# Fitting a nanobody to a DUF3006 protein

A phenylalanine on a helix near the end of the chain was the landmark of this binding site. It belonged to the target, a DUF3006 family protein from Halocatena, whose site also took in strands carrying acidic and aromatic side chains. Every structure and binding effect described here was predicted by computer rather than measured.

Target sequence: MTEYRVSFDAIEDEVAKLILYKDGEFQEHLRYRIEELPDGAERNHLGGDFRPEFDDEGTITALHYDEELSERKREEAKEGVKRFKEKLEDS

Starting nanobody: QVQLQESGGGLVQAGGSLRLSCAASGRTFSIRTMGWFRQAPGTEREFVAAILRRFEITYYADSVKGRFTISIDKAKNTVYLQMNSLKPEDTAVYYCAASESGHPSLDYDYWGQGTQVTVSS

Backbone model:
């Protein structure tokens, strides 16, 4: 079963920078002008995660914000930093 | 393919403050971590602070915790190091670094040229 996720990583000069993942693996960098974000994504979703919707040609037509997934990804990053800091202290 | 440009170094008296900046340019889409290292003469390069770009999660070396603050601009291409309560032992060349890794690490892919910070007593 194929699972897609899109993360909203940055805004640079009014261009949203997102990443498409397939089964947890990096697939593609995505760029949209902020005013051209797929339906369901907005500027205030910066840092969040989405479930994409595709048309028959594989183009993203919508991004469905997933609050629970977004919080889970943030917590995973915090745990990684915690482990790294513990490694620095032990050396 | 990624260039890092530091600025803001200089001479300051102990107890003073400085703010360093590092602007990233080029193919910055793949950068996930940005940070600061420093090196004084006769010593090894030392980790100072880093920030995970997407979540803006910060982490610091114990020697600077509470005195230095790393931050990033809204576009997430420029990182700053606010250095307060500076001590003579903070004297070093400060290097900006960037990594394509989303995991905290001491291994960085790109490095700036460095900026001198000198703290006089």
């Amino acid at each position: 079963m194929t699972e897609y996720r899109v993360s909203f990583d940055a805004i640079e000069d009014e261009v949203a920078k997102l990443i498409l993942y397939k089964d947890g693996e990096f697939q593609e960098h995505l760029r949209y002008r902020i005013e051209e974000l797929p339906d369901g994504a907005e500027r205030n979703h910066l840092g969040g995660d989405f479930r994409p919707e595709f048309d028959d040609e594989g183009t993203i037509t919508a991004l469905h914000y997933d609050e629970e997934l977004s919080e889970r990804k943030r917590e995973e990053a915090k745990e990684g930093v915690k482990r790294f800091k513990e490694k620095l202290e032990d050396s | 393919q990624v260039q890092l440009q530091e600025s803001g170094g200089g001479l300051v008296q102990a107890g003073g403050s400085l703010r360093l900046s590092c602007a990233a340019s080029g193919r910055t889409f793949s950068i996930r971590t940005m940070g600061w290292f420093r090196q004084a003469p006769g010593t090894e390069r030392e980790f100072v602070a880093a920030i995970l770009r997407r979540f803006e999660i910060t982490y610091y070396a114990d020697s600077v915790k509470g005195r230095f603050t790393i931050s990033i601009d809204k576009a997430k291409n420029t990182v700053y190091l606010q250095m307060n309560s500076l001590k003579p032992e903070d004297t070093a060349v400060y290097y900006c670094a960037a990594s394509e890794s989303g995991h905290p690490s001491l291994d960085y892919d790109y490095w700036g040229q460095g900026t001198q910070v000198t703290v006089s007593s």

Numbering runs sequentially along each chain, with no antibody scheme. At the start, the nanobody's first binding loop, CDR1, lay against the target's strands, CDR3 lay against the helix, and CDR2 spanned both. A script chose the substitutions and applied them to the best design so far, called the reference.

## R54F and L106P

The binder's Arg54, in CDR2, formed salt bridges with target Asp9 and Asp49, while Leu106, in CDR3, rested on target Phe84 and Leu88. Changing them to phenylalanine and proline was predicted to impair binding. No reliable pose emerged, perhaps because phenylalanine could not pair with the aspartates.

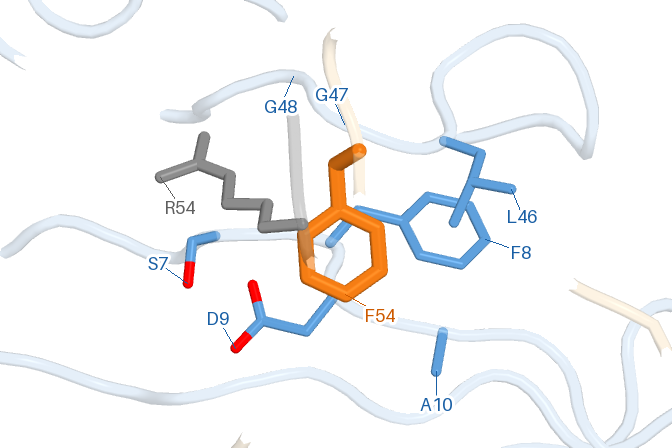
R54F is shown with the old side chain in gray, the new one in orange, and target residues including Asp9 and Gly47 in blue. These views use one predicted model apiece and draw its polar contacts as dashes; the text follows the consensus of the predictions, so the two can differ.

## R54F and I57L

The same arginine substitution was paired with leucine in place of CDR2's Ile57, which touched target Ala77, Lys78 and Val81. This design came out behind in the prediction. Its placement was uncertain, and the shared loss of Arg54 was a plausible cause.

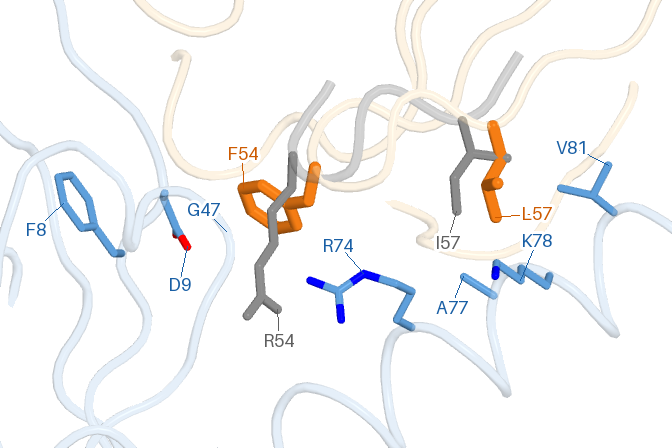
R54F and I57L appear with target Asp9, Gly47, Ala77 and Val81.

## R54Q and Y59G

Glutamine replaced the salt-bridging Arg54, and glycine replaced CDR2's Tyr59, which lay on target Val81, Phe84 and Lys85. The predicted effect was negative. The nanobody found no convincing position. Glutamine can donate hydrogen bonds but lacks charge, and glycine may have loosened the backbone.

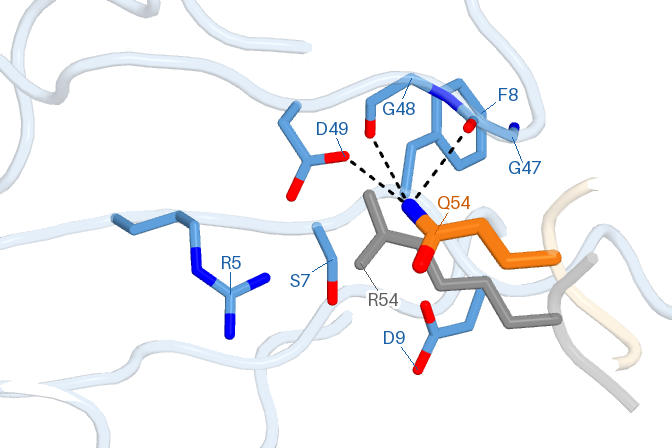
R54Q is drawn among target Arg5, Asp9 and Asp49.

## I57M and Y59A

The binder's Ile57 and Tyr59, which met the target helix from Ala77 to Lys85, became methionine and alanine. The pair was predicted to improve binding and became the reference.

Met57 kept isoleucine's partners, while Ala59 retained target Phe84 and Lys85 but gave up Val81. Among other shifts, the binder's framework Phe47 reached target Phe84. A flexible chain beside a smaller neighbor may have let the helix settle better, though neither substitution was tested alone.

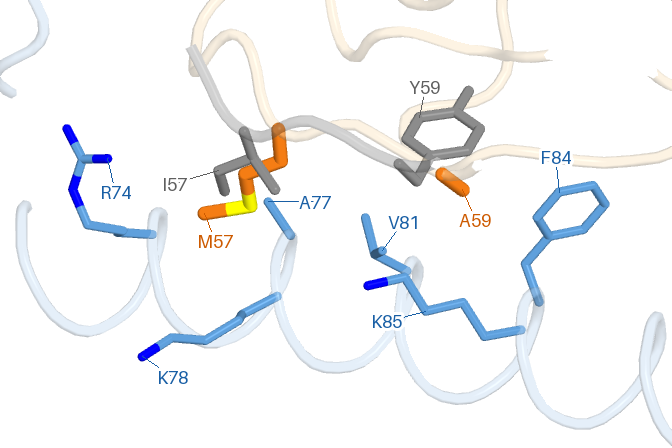
I57M and Y59A are shown with target Ala77, Val81, Phe84 and Lys85.

## F29M and R54P

In CDR1, Phe29 touched target Phe26 and His29. It became methionine, and Arg54, still paired with the target's aspartates, became proline. The substitutions were expected to hurt badly. No dependable pose remained. Proline removes the charge and restricts the backbone, either of which could have disturbed CDR2.

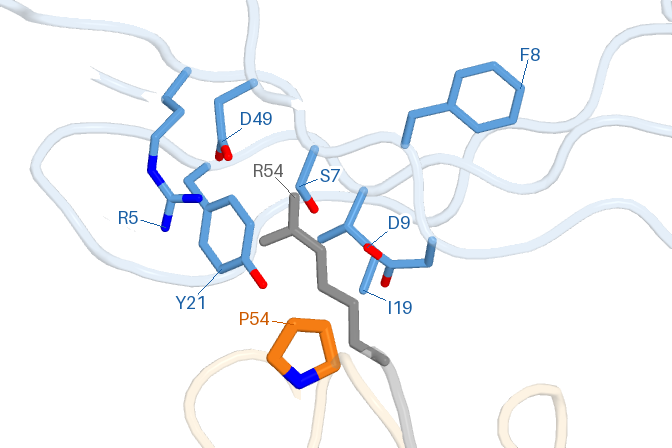
R54P appears with target Ser7, Asp9 and Asp49.

## F55Q

Glutamine replaced CDR2's Phe55, whose ring lay against target Lys73, Arg74 and Ala77. The design came out far behind in the prediction and could not be placed reliably. As a lone substitution, it suggested that this stretch of helix needed a broad nonpolar partner. Lysine and arginine have charged tips, but their hydrocarbon stems can support a ring.

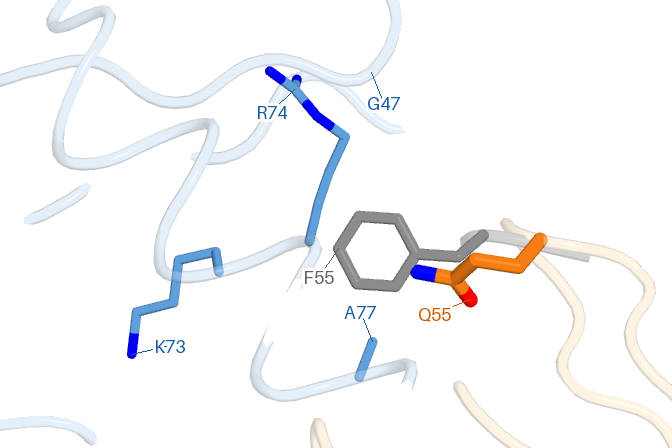
F55Q is drawn beside target Lys73, Arg74 and Ala77.

## F55V and P104I

The same helix-facing Phe55 became valine, while isoleucine replaced CDR3's Pro104, which touched target Val81 and Phe84. The predicted effect was strongly negative, with no clear binding arrangement. Valine is nonpolar but may have been too short to stand in for the ring.

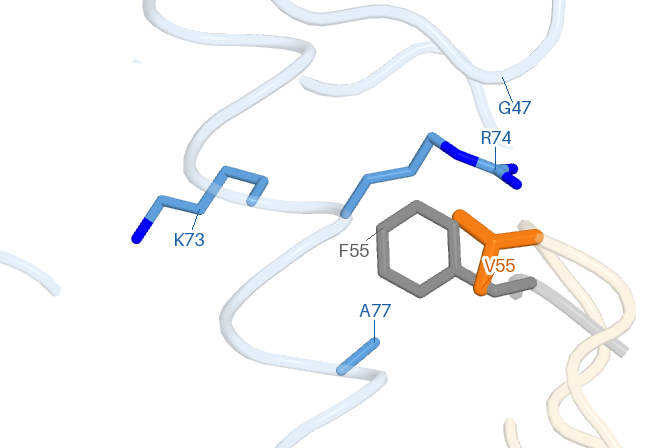
F55V is shown near target Lys73, Arg74 and Ala77.

## R54K and F55W

Lysine replaced the binder's Arg54, which bridged to target Asp9 and Asp49 and hydrogen-bonded to the backbone of Gly47 and Gly48. Tryptophan replaced its neighbor Phe55 against the helix. This design came out ahead in the prediction and became the reference.

Lys54 kept the bridge to target Asp49 and hydrogen-bonded to Ser7, while Trp55 covered the same residues as phenylalanine. Framework Lys65 also gained a salt bridge to target Glu89. Keeping the charge while enlarging the ring probably suited both surfaces.

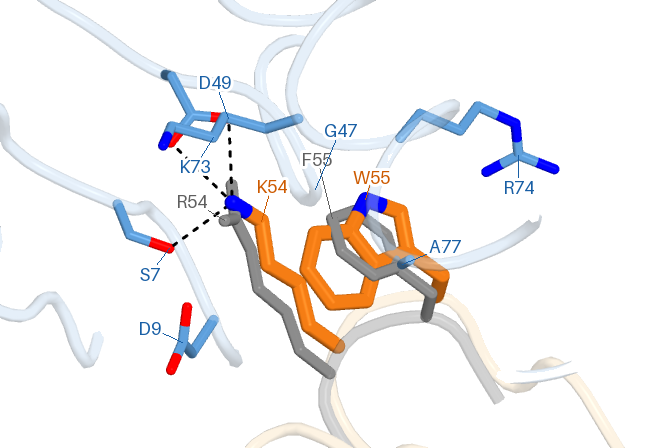
R54K and F55W appear with target Ser7, Asp49, Lys73 and Arg74.

## L52T and P104G

CDR2's Leu52 and CDR3's Pro104 both touched target Val81, with the proline also on Phe84. Substituting threonine and glycine was predicted to impair binding severely. The pose shifted: Thr52 met target Ala77 and Val81, but Gly104 had no lasting contact. Losing nonpolar bulk and loop stiffness may have unseated the nanobody.

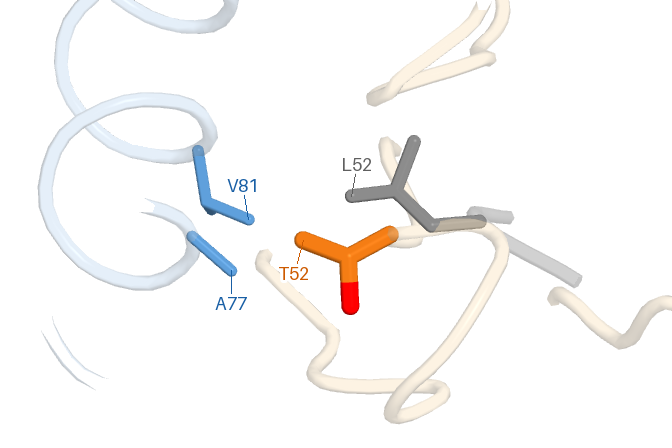
L52T is drawn with target Ala77 and Val81.

## L52S and L106R

The binder's Leu52, on target Val81, became serine, and its Leu106, on target Phe84, became arginine. This was expected to hurt greatly. The nanobody moved, leaving Ser52 only grazing the helix and Arg106 without a stable partner. Polar side chains seemed poorly matched to this oily surface.

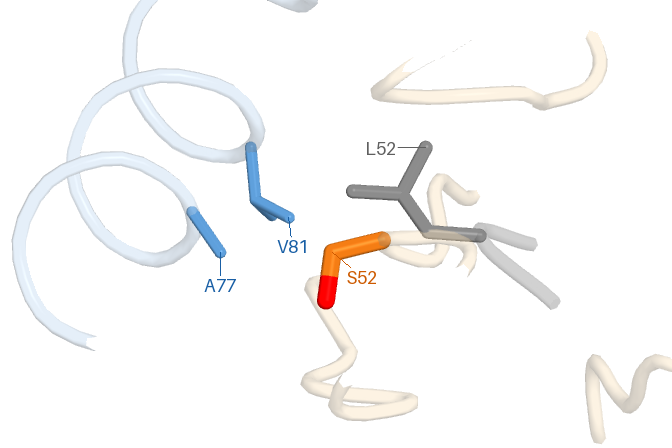
L52S is shown beside target Ala77 and Val81.

## K54S and M57L

Serine replaced Lys54, the binder's link to target Asp49 and Ser7. Leucine replaced Met57, which lay across target Arg74, Ala77, Lys78 and Val81. The design fell far behind in the prediction and had no trustworthy pose. Lost charge was again a likely factor, although leucine's branching may have contributed.

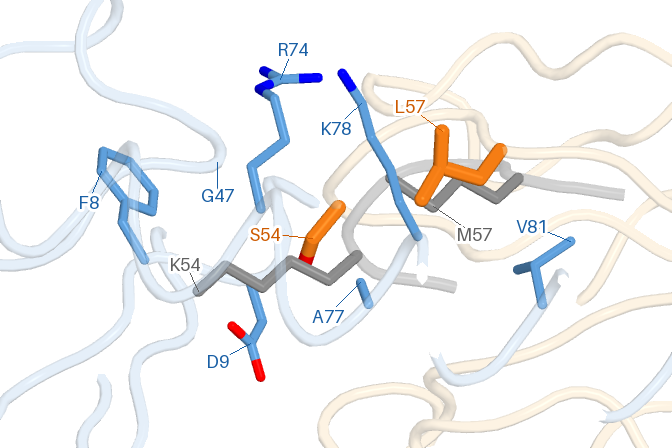
M57L and K54S appear with target Asp9, Arg74, Lys78 and Val81.

## R53K and M57Y

CDR2's Arg53, salt-bridged to target Glu12, became lysine, and the helix-facing Met57 became tyrosine. The predicted effect was negative. Lys53 held no steady contact, and Tyr57 kept target Arg74, Ala77 and Lys78 but missed Val81. Lysine's shorter reach or the ring's rigidity could have been responsible.

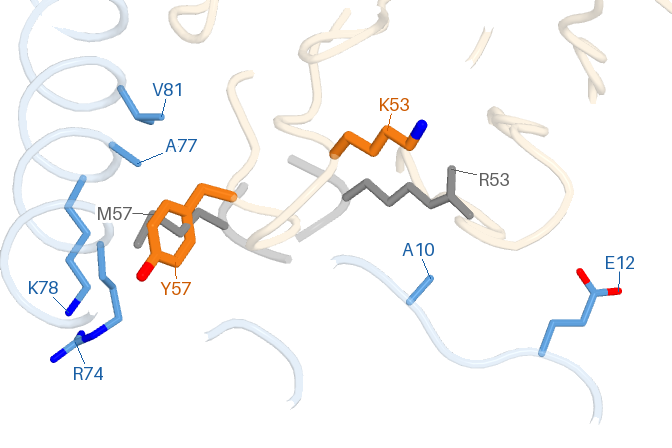
M57Y and R53K are drawn with target Glu12, Arg74 and Val81.

## P104F

Phenylalanine replaced the binder's Pro104, which rested on target Val81 and Phe84. Predicted binding was essentially unchanged, so the reference stayed. The new ring touched the same residues, while the binder's Leu52 lost target Val81. The position apparently had room for a larger nonpolar group without benefiting from it.

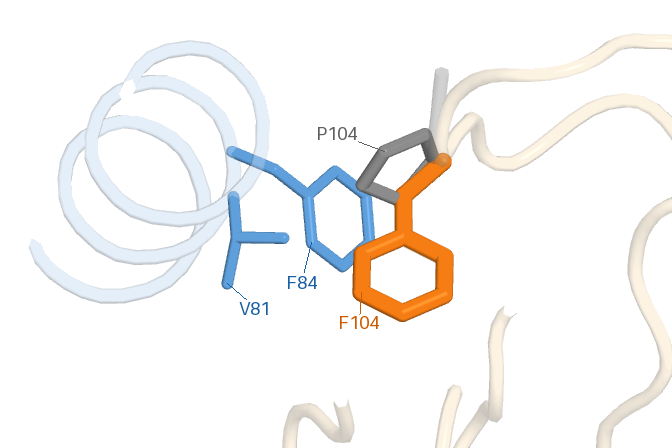
P104F is shown against target Val81 and Phe84.

## L52M and K54R

The binder's Leu52, on target Val81, became methionine, and Lys54, paired with target Asp49, returned to arginine. The combination was predicted to impair binding sharply. Yet Met52 touched target Ala77 and Val81, and Arg54 bridged both aspartates. Although framework Lys65 lost its bridge to target Glu89, the contacts did not explain so large a setback.

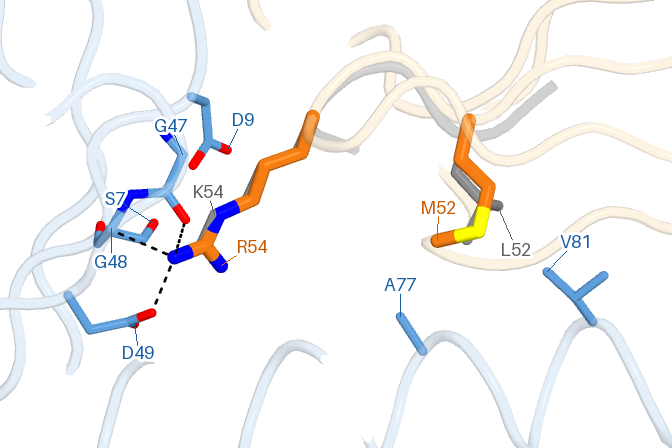
K54R and L52M appear with target Asp9, Asp49, Ala77 and Val81.

## K54R and S105D

Arginine again replaced the salt-bridging Lys54, while aspartate replaced CDR3's Ser105, which brushed target Phe84. The design came out behind in the prediction. Arg54 kept target Asp49, and Asp105 touched target Phe84 and bridged to Lys87. However, the binder lost its hydrogen bond to target Ser7 and the contact between its Leu106 and target Phe84, which may have outweighed the gains.

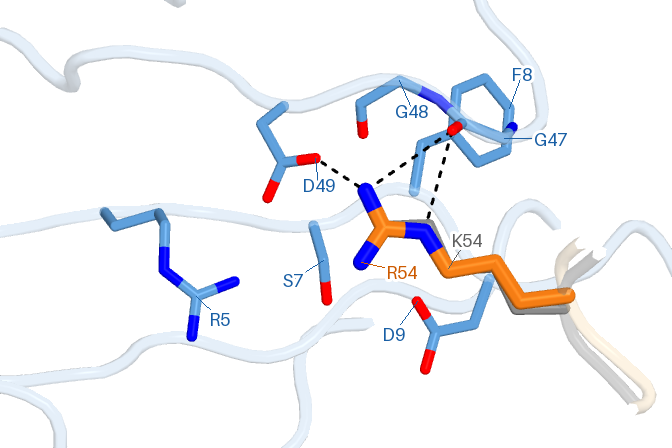
K54R is drawn among target Ser7, Gly47, Gly48 and Asp49.

## T28N and S30D

In CDR1, Thr28 had no lasting contact in the reference, and Ser30 only skimmed target His29. Changing them to asparagine and aspartate was expected to help, and both were carried forward.

Asp30 hydrogen-bonded to target Tyr21 and nestled against Tyr21 and Phe26, while Asn28 just reached target Phe26. The binder's Phe29 gained a backbone hydrogen bond to target His29, and its Arg53 a salt bridge to target Asp9. A carboxylate suits a tyrosine hydroxyl and may have anchored the loop, though the credit belonged to the pair.

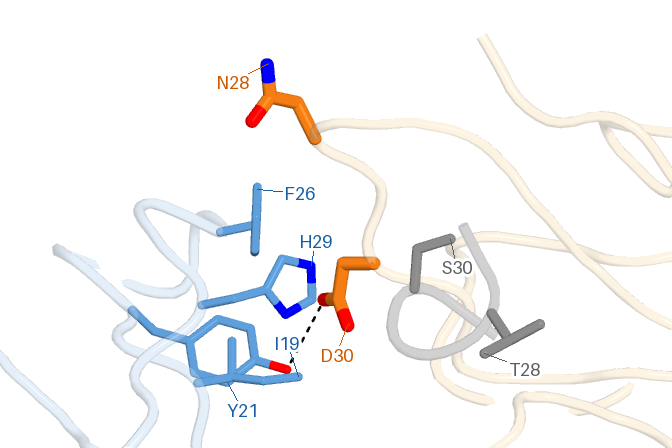
S30D and T28N are shown with target Tyr21, Phe26 and His29.

## K54R and W55F

The binder's Lys54, on target Ser7 and Asp49, and Trp55, on the helix, reverted to arginine and phenylalanine. The predicted effect was negative. Arg54 kept target Asp49 but lacked the Ser7 bond, and Phe55 met the same helix residues with a smaller ring. This supported the earlier preference for lysine and tryptophan together.

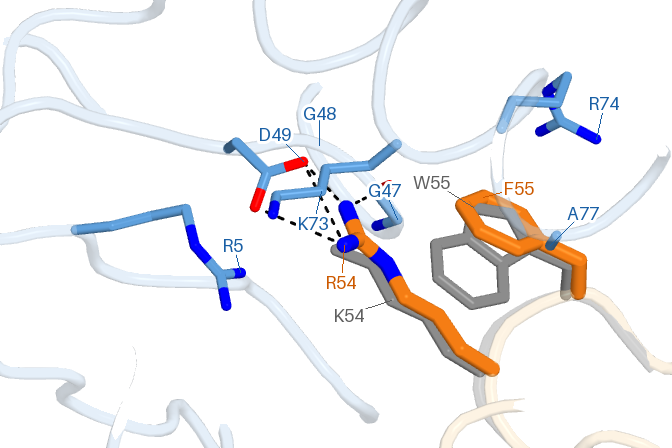
K54R and W55F appear with target Gly47, Asp49, Lys73 and Arg74.

## G26Y

Tyrosine replaced CDR1's Gly26, which had no consistent contact with the target. The substitution was predicted to improve binding and joined the reference. Tyr26 only brushed target His29, too little to explain the gain. Replacing a flexible glycine might have steadied the loop.

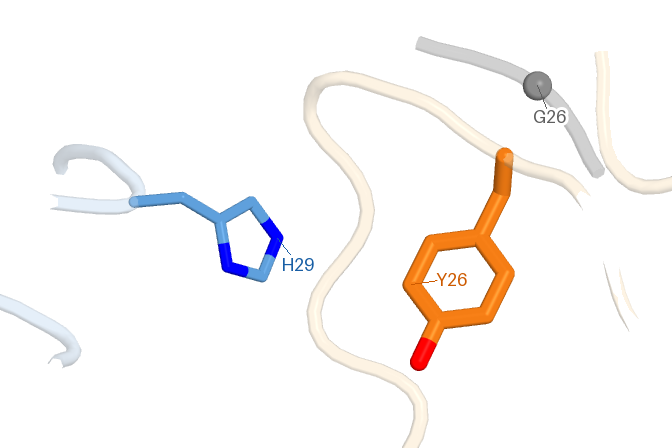
G26Y is drawn beside target His29.

## W55A and A59L

Alanine replaced the binder's Trp55, on target Lys73, Arg74 and Ala77, and leucine replaced its Ala59, on target Phe84 and Lys85. The design came out far behind in the prediction and lacked a credible pose. Removing the ring probably stripped away important packing, while leucine's part could not be separated.

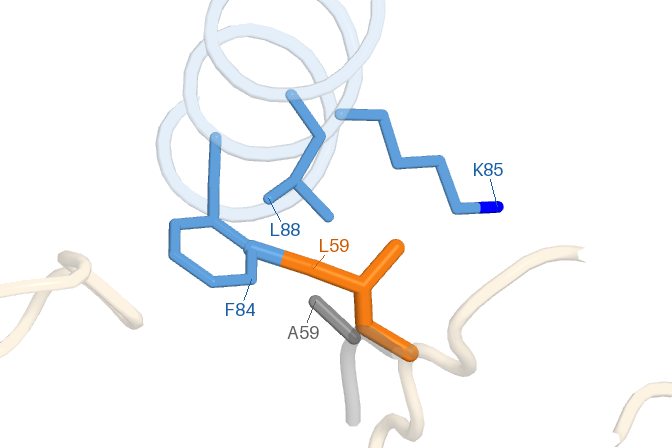
A59L is shown with target Phe84, Lys85 and Leu88.

## What the predictions favored

The best design carried G26Y, T28N, S30D, R54K, F55W, I57M and Y59A. It came out far ahead of the start in the prediction, with a confidently modelled interface.

Final sequence: QVQLQESGGGLVQAGGSLRLSCAASYRNFDIRTMGWFRQAPGTEREFVAAILRKWEMTAYADSVKGRFTISIDKAKNTVYLQMNSLKPEDTAVYYCAASESGHPSLDYDYWGQGTQVTVSS

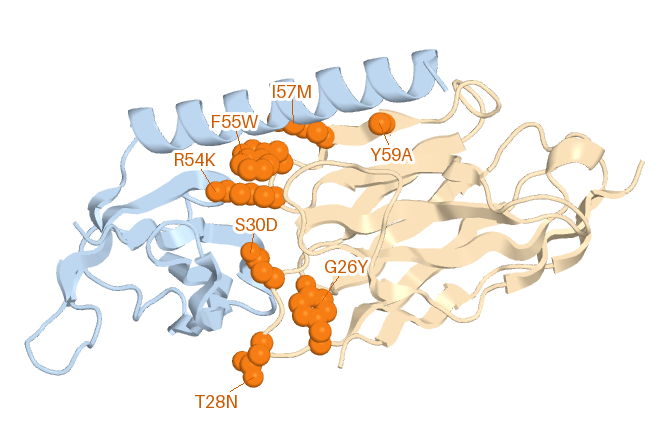
The final complex is shown with the target in pale blue, the binder in pale orange and the changed side chains as orange spheres.

The predictions favored a binder whose CDR2 joined the target's acidic strands to its helix. That meant a positive side chain at binder position 54, facing target Asp49, and an aromatic ring at 55, against target Lys73, Arg74 and Ala77. Lysine with tryptophan was the best pairing tried.

Along the helix, they favored nonpolar cover for target Val81 and Phe84: leucine at binder positions 52 and 106, methionine at 57 alongside alanine at 59, and proline or phenylalanine at 104. On the strands, the preferred design set Asp30 against target Tyr21 and Arg53 against target Asp9, with Tyr26 at the edge of its CDR1 contact.

The clearest thing to avoid was losing the ring at binder position 55. Designs that removed the charge at 54 or replaced Leu52 also consistently fell behind in the predictions, although each carried another substitution as well.